# Fitting a nanobody to Arenibacter dihydroorotase

A phenylalanine in a loop of the target, dihydroorotase from Arenibacter, marks this binding site, and side chains from the nanobody's CDR1 and CDR3 loops gather around it. All structures and outcomes described here are computed predictions, untested by experiment.

Target sequence: MKTVLTALYFFLGITLLQASTTTNELDDLEVGSVLMIGSPSANLYEHIEVPRMNFIIKKGGIPNYKTLFQSKVIVSKMEVMPDGSKVVHLKRQNGKRFFNSHSYIKARLKEAIDTEELVRL

Starting nanobody: QVQLQESGGGLVQAGGSLRLSCAASGSDLIGAELGWYRQAPGKQRELVAHSKGLRRLTYADSVKGRFTISRDNAKNTVYLQMNSLKPEDTAVYYCNALVRIGDYEPEDYWGQGTQVTVSS

Predicted structure:
């Protein structure tokens, strides 16, 4: 019976899954998922697409990129590119704008997770 | 206010092992940068291990292969596993975290230190 065999496999798999929760990270991520911005992988974020300083200022914002660090964010949109890669829109969980100017920023999901520019909660 | 408290220091014989813990309160450590530093008598404080995430780890050359930094975000704790200890590892060990509170800029926070003494 499929249900009984699946349950048995789940008991054994549950023990391994609790030890290896990171193996499902990208498959579990969807619109509404909450993440945190970590450290940039270089001098600036490479896989989170930060707005240029002059564009932030033109919108009346404050271009302090350190304010991204440890911001809680929600995936508000997920786009699949022609090559199969995913780009996400991120909004601040608290509803405020990034830099007082941008309601969302974009990120390349796999690369941002792999480099820990985005981290799971 | 963020507070860091180290524990697990003590006296150990050369070749032995010790695990330091650093418990954080006042902020969670998810996404934070974490480090262990040490200061021997008469010497400047030096970096031992640094973590920008679970996988972006940096070690001083003198401890590579012997020491491991790790974190447990659920326990809000960072660890330093120290194996194959040598007398020259004798120092006060300090925990460090770069953390952002509210809308302020990130700041470094330090523990009070824990003594590690390695006898020959």
């Amino acid at each position: 019976m499929k249900t009984v065999l699946t349950a048995l496999y789940f008991f054994l798999g549950i023990t391994l899954l609790q030890a290896s929760t990171t193996t499902n990270e990208l498959d579990d991520l969807e619109v509404g998922s909450v993440l945190m911005i970590g450290s940039p992988s270089a001098n600036l974020y490479e896989h989170i697409e930060v707005p240029r300083m002059n564009f932030i200022i033109k919108k009346g914002g404050i271009p302090n990129y350190k304010t991204l660090f440890q911001s809680k964010v929600i995936v508000s949109k997920m786009e699949v590119m022609p090559d199969g890669s995913k780009v996400v829109h991120l909004k601040r969980q608290n509803g405020k704008r990034f830099f007082n100017s941008h309601s969302y920023i974009k990120a390349r999901l796999k690369e941002a997770i792999d480099t820990e520019e985005l981290v799971r909660l | 206010q963020v507070q860091l408290q180290e524990s697990g220091g003590g006296l150990v014989q050369a070749g032995g092992s010790l695990r330091l813990s650093c418990a954080a309160s006042g902020s969670d450590l998810i996404g934070a940068e974490l480090g262990w530093y040490r200061q021997a008598p008469g010497k400047q404080r030096e970096l031992v291990a640094h973590s920008k995430g679970l996988r972006r780890l940096t070690y001083a050359d003198s401890v590579k292969g012997r020491f491991t930094i790790s974190r447990d975000n659920a326990k809000n704790t960072v660890y330093l596993q120290m194996n194959s200890l040598k007398p020259e590892d004798t120092a006060v060990y300090y925990c460090n975290a770069l953390v952002r509170i509210g809308d302020y800029e990130p700041e470094d926070y330090w523990g009070q230190g824990t003594q590690v003494t390695v006898s020959s």

Residues are numbered sequentially along each chain, not by an antibody scheme. Each trial edits the running best, initially the starting nanobody, and is compared with it.

## The CDR2 edge

Q: What happens on changing the binder's Arg56 to Tyr, in CDR2?

A: The modelled interface deteriorates sharply, and the edit is dropped. Arg56 hydrogen-bonds to the backbone of target Pro40 and rests against target Ser41. With tyrosine, the nanobody cannot be placed reliably. A rigid ring may not fit where a flexible chain does.

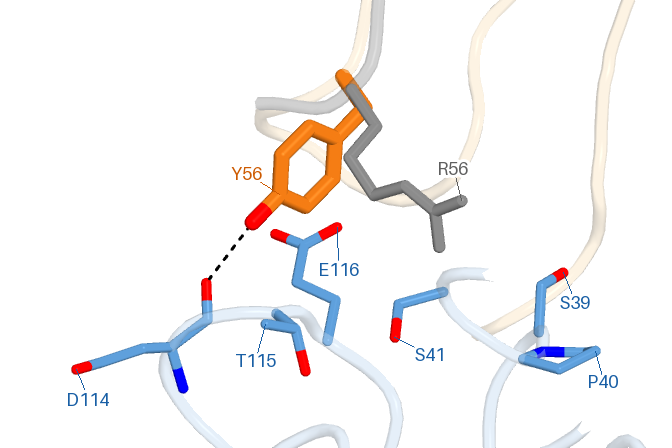
Arg56 to Tyr near target Pro40, Ser41 and Glu116, with the old side chain gray, the new one orange and target residues blue. Dashes in these pictures mark polar contacts in a single prediction; the text goes by what most predictions agree on, which may be fewer bonds.

Q: What about a smaller side chain, with binder Arg56 to Thr?

A: Predicted affinity is about level, so Arg56 stays. Threonine gives up the contacts with target Pro40 and Ser41 and only grazes target Thr115 and Glu116. This suggests that the arginine's contacts contribute little, and that tyrosine's problem is its bulk or shape.

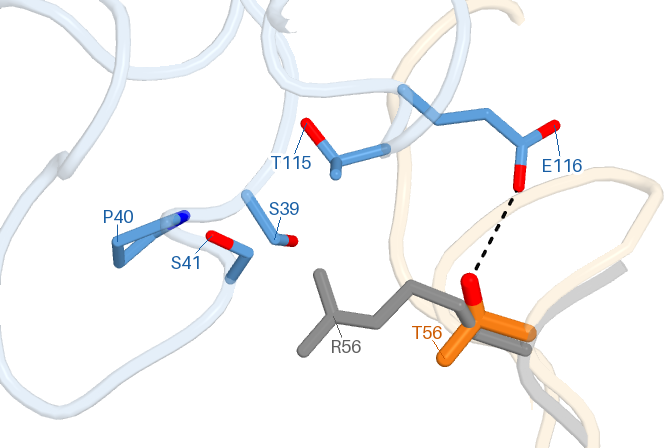
Arg56 to Thr beside target Pro40, Ser41, Thr115 and Glu116.

## CDR1 beside the target's Phe69

Q: What follows from binder Ala32 to Trp, in CDR1?

A: Predicted affinity falls steeply, and alanine is retained. Ala32 lightly brushes target Phe69 and Gln70, whereas the tryptophan variant has no dependable binding position. A light contact need not mean spare room, and the large indole probably crowds its neighbours.

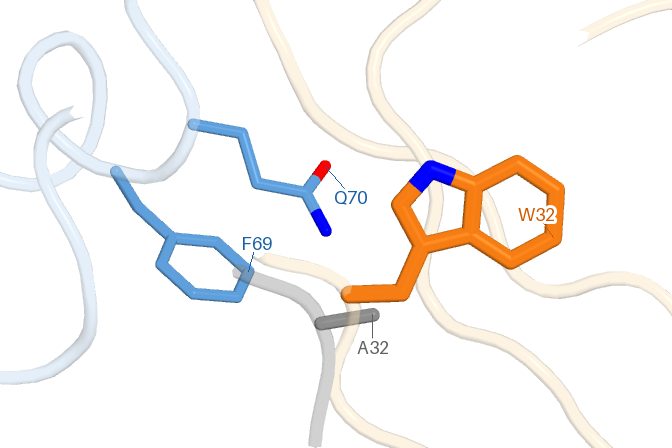
Ala32 to Trp with target Phe69 and Gln70.

Q: How does the next position respond, with binder Glu33 to Tyr?

A: The edit is discarded after a large deterioration in the modelled interface. Glu33 hydrogen-bonds to target Ser39 and lies against both that serine and Phe69. With tyrosine, no convincing complex emerges. A carboxylate is a good partner for serine, and the larger ring likely cannot reproduce its geometry.

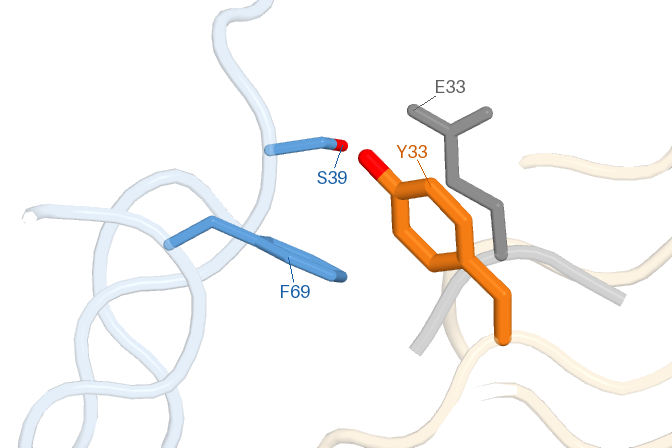
Glu33 to Tyr with target Ser39 and Phe69.

## CDR2 and the CDR3 loop

Q: What does binder Gly53 to Thr do in CDR2?

A: The modelled interface improves, making this the running best. Glycine scarcely reaches target Glu116, but threonine, with its hydroxyl and methyl groups, sits against it and forms a hydrogen bond.

The neighbours adjust too. Binder Arg55 gains a salt bridge to Glu116, and binder Lys52 gains hydrogen bonds to target Ser39 and the Pro40 backbone, while binder Arg56 loses its bond to Pro40. The gain plausibly reflects both the direct contact and a better-seated CDR2.

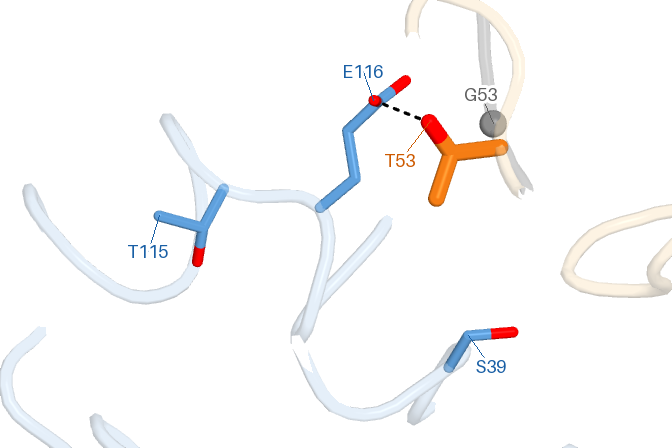
Gly53 to Thr near target Ser39, Thr115 and Glu116.

Q: What comes of binder Tyr104 to Gly, in CDR3?

A: Predicted affinity rises, and Gly104 joins Thr53 in the running best. Neither tyrosine nor glycine makes a consistent contact with the target here, so contacts do not explain the result. Glycine's backbone freedom may let the loop turn more comfortably.

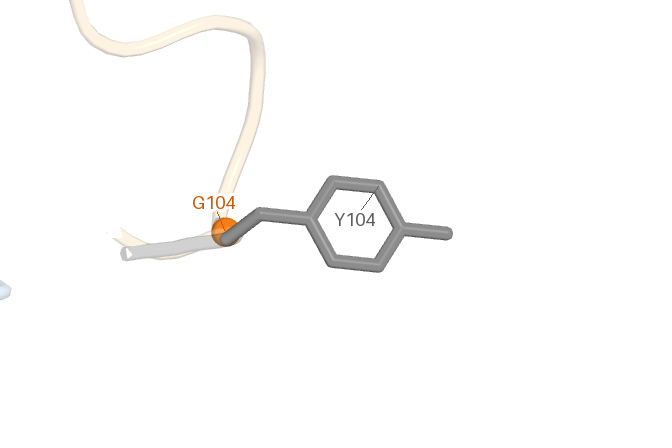
Tyr104 to Gly, with no target residue near enough to draw.

Q: And if the adjacent side chain is shortened, with binder Glu105 to Asp?

A: The modelled interface is essentially unchanged, and the running best keeps Glu105. Both acids hydrogen-bond to target Asn64, whose amide is apparently within reach of either length.

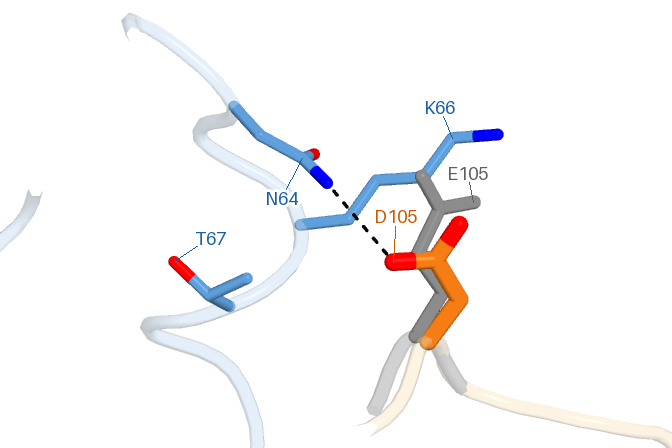
Glu105 to Asp near target Asn64, Lys66 and Thr67.

## Across the CDR1 and CDR2 face

Q: What is the joint effect of binder Leu29 to Ser, Ile30 to Trp, Gly31 to Gln and Arg56 to Gln?

A: Predicted affinity falls a long way, and none is kept. In the running best, Ile30 nestles against the target's hydrophobic Met36 and Leu121, and its backbone bonds to target Gln70. Leu29 skims Gln70, Gly31 lies close over a target surface that includes Gly38 and Val119, and Arg56 now bonds to the backbone of target Ser41.

The variant has no reliable placement. Crowding at positions 30 and 31 is plausible, but no single edit can be blamed.

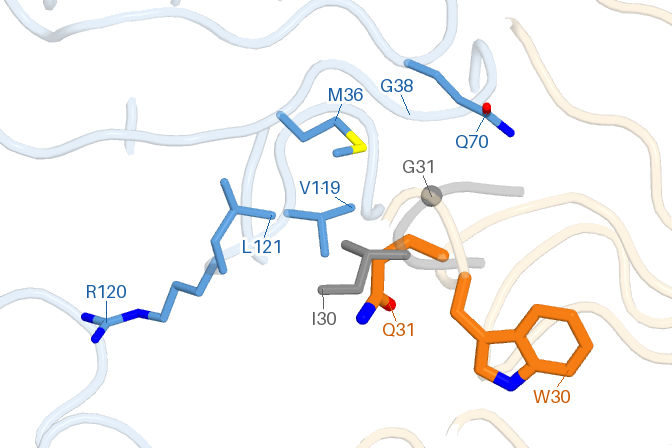
Gly31 to Gln and Ile30 to Trp among target Met36, Gly38, Gln70, Val119 and Leu121.

Q: How does the binder fare with Ile30 to Thr, Gly31 to Asp, Glu33 to Phe and Leu54 to Tyr?

A: Its modelled interface deteriorates severely, and the set is dropped. The pose becomes too uncertain to show new contacts. Threonine offers target Met36 and Leu121 less hydrophobic surface, aspartate adds charge where glycine lies near the target, and phenylalanine cannot replace the hydrogen bond to target Ser39. Leu54 bonds to target Glu116 through its backbone, so tyrosine's effect there is harder to judge. Any of these edits could contribute.

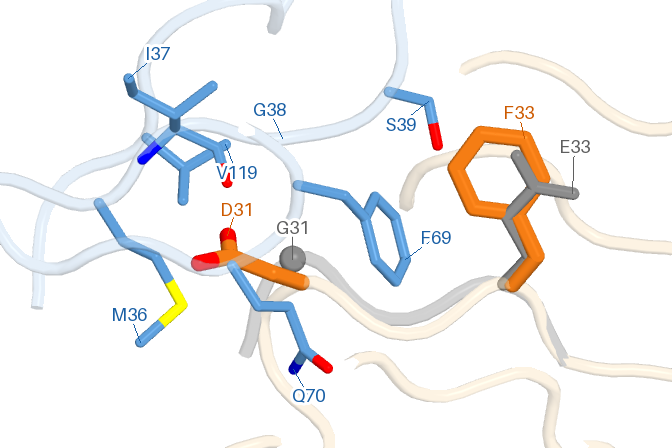
Glu33 to Phe and Gly31 to Asp, laid onto the earlier design's pose, near target Gly38, Ser39, Phe69 and Gln70.

Q: What about combining binder Leu29 to Ala, Ala32 to Leu, Arg56 to Trp and Asp103 to Gly?

A: There is a large fall in predicted affinity, so the running best stands. Leu29 and Ala32 make only glancing contacts, but Asp103 in CDR3 forms salt bridges with target Arg92 and Lys96, which glycine cannot do. The variant finds no trustworthy pose. Lost charge pairing could be responsible, as could bulk at positions 32 and 56, and this trial cannot separate them.

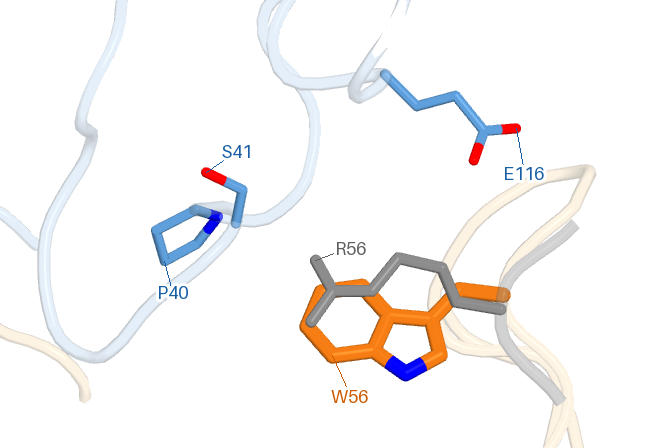
Arg56 to Trp, laid onto the earlier design's pose, beside target Pro40, Ser41 and Glu116.

Q: What does binder Ile30 to His do on its own?

A: The modelled interface deteriorates greatly, and isoleucine stays. Its fit against target Met36 and Leu121 gives way to a complex with no well-defined arrangement. Histidine is flat and polar, so this patch seems to prefer an aliphatic partner. That agrees with the sets containing Trp30 and Thr30, although only this trial isolates the position.

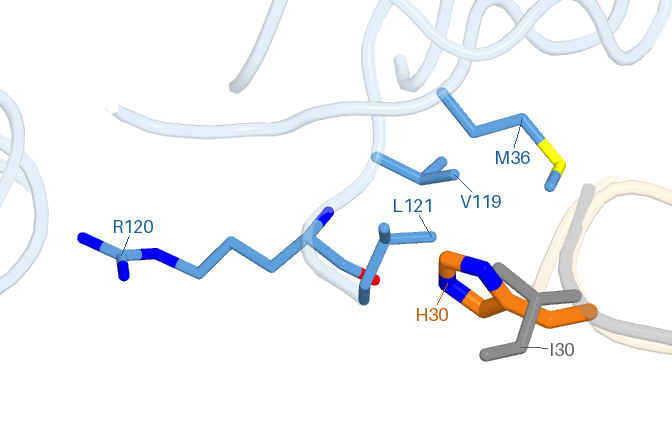
Ile30 to His, laid onto the earlier design's pose, with target Met36, Val119, Arg120 and Leu121.

Q: How does binder Arg56 to Asn compare with the running best?

A: Predicted affinity hardly moves, and the edit is not adopted. Asparagine loses the arginine's hydrogen bond and packing at target Ser41, and just brushes target Glu116. As with threonine, a small polar residue appears to be enough here.

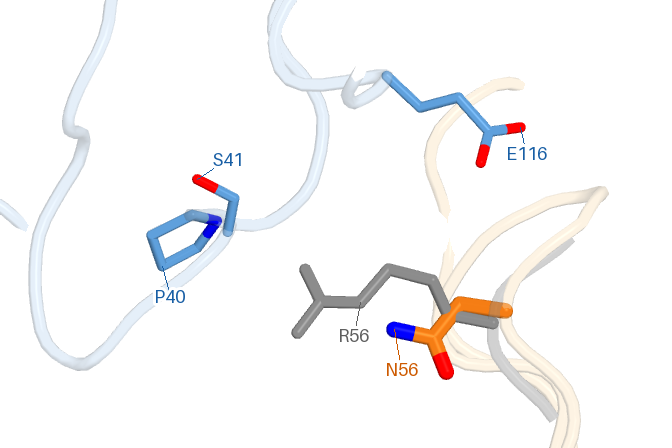
Arg56 to Asn near target Pro40, Ser41 and Glu116.

Q: What results from binder Glu33 to Ile?

A: Predicted affinity falls sharply, so glutamate remains. Isoleucine still leans on target Phe69 but loses the hydrogen bond and packing with target Ser39. Binder Asp28 also loses a backbone bond to target Gln70. New hydrogen bonds from binder Arg56 and Asp103, to the target's Pro40 backbone and Asn94 respectively, do not compensate. Together with the tyrosine trial, this suggests that position 33 needs its polar link to Ser39.

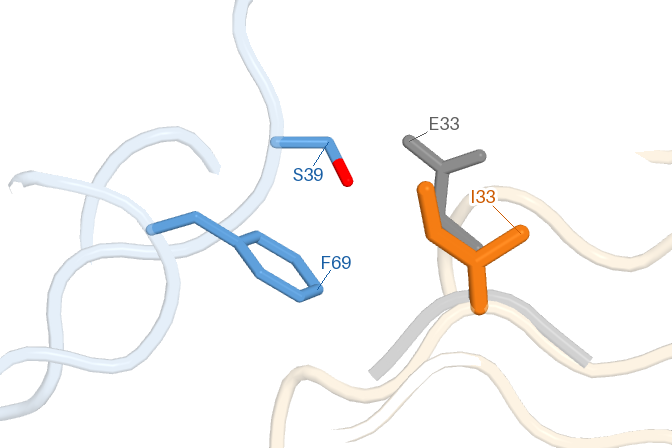
Glu33 to Ile with target Ser39 and Phe69.

## CDR3 along the target's Phe69 and Gln70

Q: What happens with binder Pro106 to Trp?

A: The modelled interface deteriorates heavily, and proline is kept. Pro106 tucks against target Lys66 and Phe69, while the tryptophan variant cannot be positioned with confidence. Proline's compact ring may both fit this spot and hold CDR3 in shape.

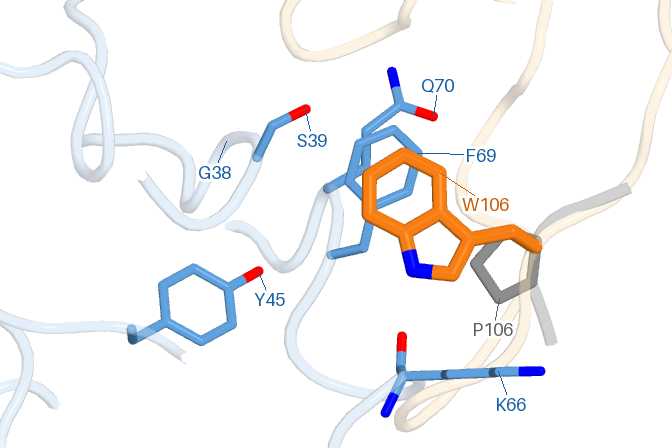
Pro106 to Trp, laid onto the earlier design's pose, near target Tyr45, Lys66 and Phe69.

Q: What is the combined effect of binder Asp28 to Asn, Arg100 to Gly, Glu105 to Asp and Asp108 to Asn?

A: Predicted affinity rises, and all four edits enter the running best. Asn28 preserves the backbone bond to target Gln70, Asp105 preserves the bond to target Asn64, and position 108 has no lasting contact before or after. Gly100 keeps its backbone bond to Gln70 but sheds the arginine's contacts with target Thr67, Phe69 and Ser71. It also removes a positive charge close to target Arg92.

Elsewhere, binder Ile30 gains contact with target Val119. Binder Glu33 no longer presses against target Ser39, though their hydrogen bond survives, and binder Lys52 and Arg56 lose their bonds to the target backbone at Pro40 and Ser41. Relief of charge repulsion may outweigh these losses, but the gain belongs to the set. Only Glu105 to Asp has been tried alone, with little effect.

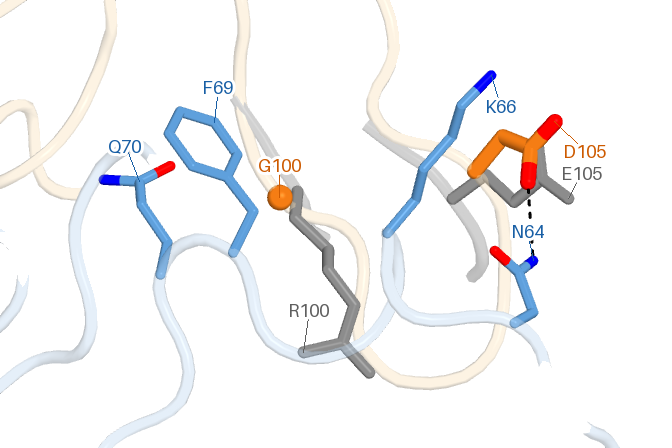
Arg100 to Gly and Glu105 to Asp, with the old binder laid onto the new pose, near target Asn64, Lys66, Phe69 and Gln70.

## The whole interface

The overall best carries Asp28 to Asn, Gly53 to Thr, Arg100 to Gly, Tyr104 to Gly, Glu105 to Asp and Asp108 to Asn. Its interface is modelled with confidence and improves greatly on the start.

Final nanobody: QVQLQESGGGLVQAGGSLRLSCAASGSNLIGAELGWYRQAPGKQRELVAHSKTLRRLTYADSVKGRFTISRDNAKNTVYLQMNSLKPEDTAVYYCNALVGIGDGDPENYWGQGTQVTVSS

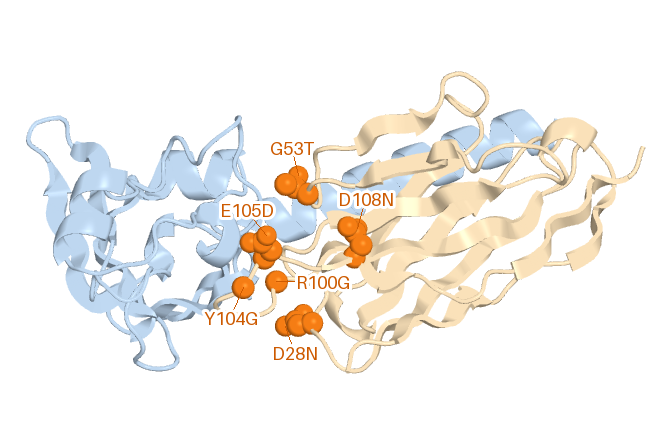
The whole final complex, with the target pale blue, the binder pale orange and side chains that differ from the start as orange spheres.

The predictions favor a binder that surrounds target Phe69 with Glu33, Leu98 and a compact Pro106, and sets an aliphatic Ile30 against target Met36, Val119 and Leu121. Binder positions 28, 30 and 100 hold target Gln70 through backbone hydrogen bonds.

For polar contacts, they favor glutamate at 33 for target Ser39, and a small hydrogen-bonding Thr53 with a positive Arg55 for target Glu116. The best design also keeps an acid at 103 facing target Arg92 and Lys96, while either acid at 105 suits target Asn64. Glycine is preferred to tyrosine at 104, and leaving 100 uncharged may help.

The predictions argue against large aromatic residues at binder positions 32, 33, 56 and 106, histidine at 30, and a purely hydrophobic residue at 33. Position 56 tolerates small polar replacements, and Gly31 is safest left small, although it is only ever edited alongside other positions.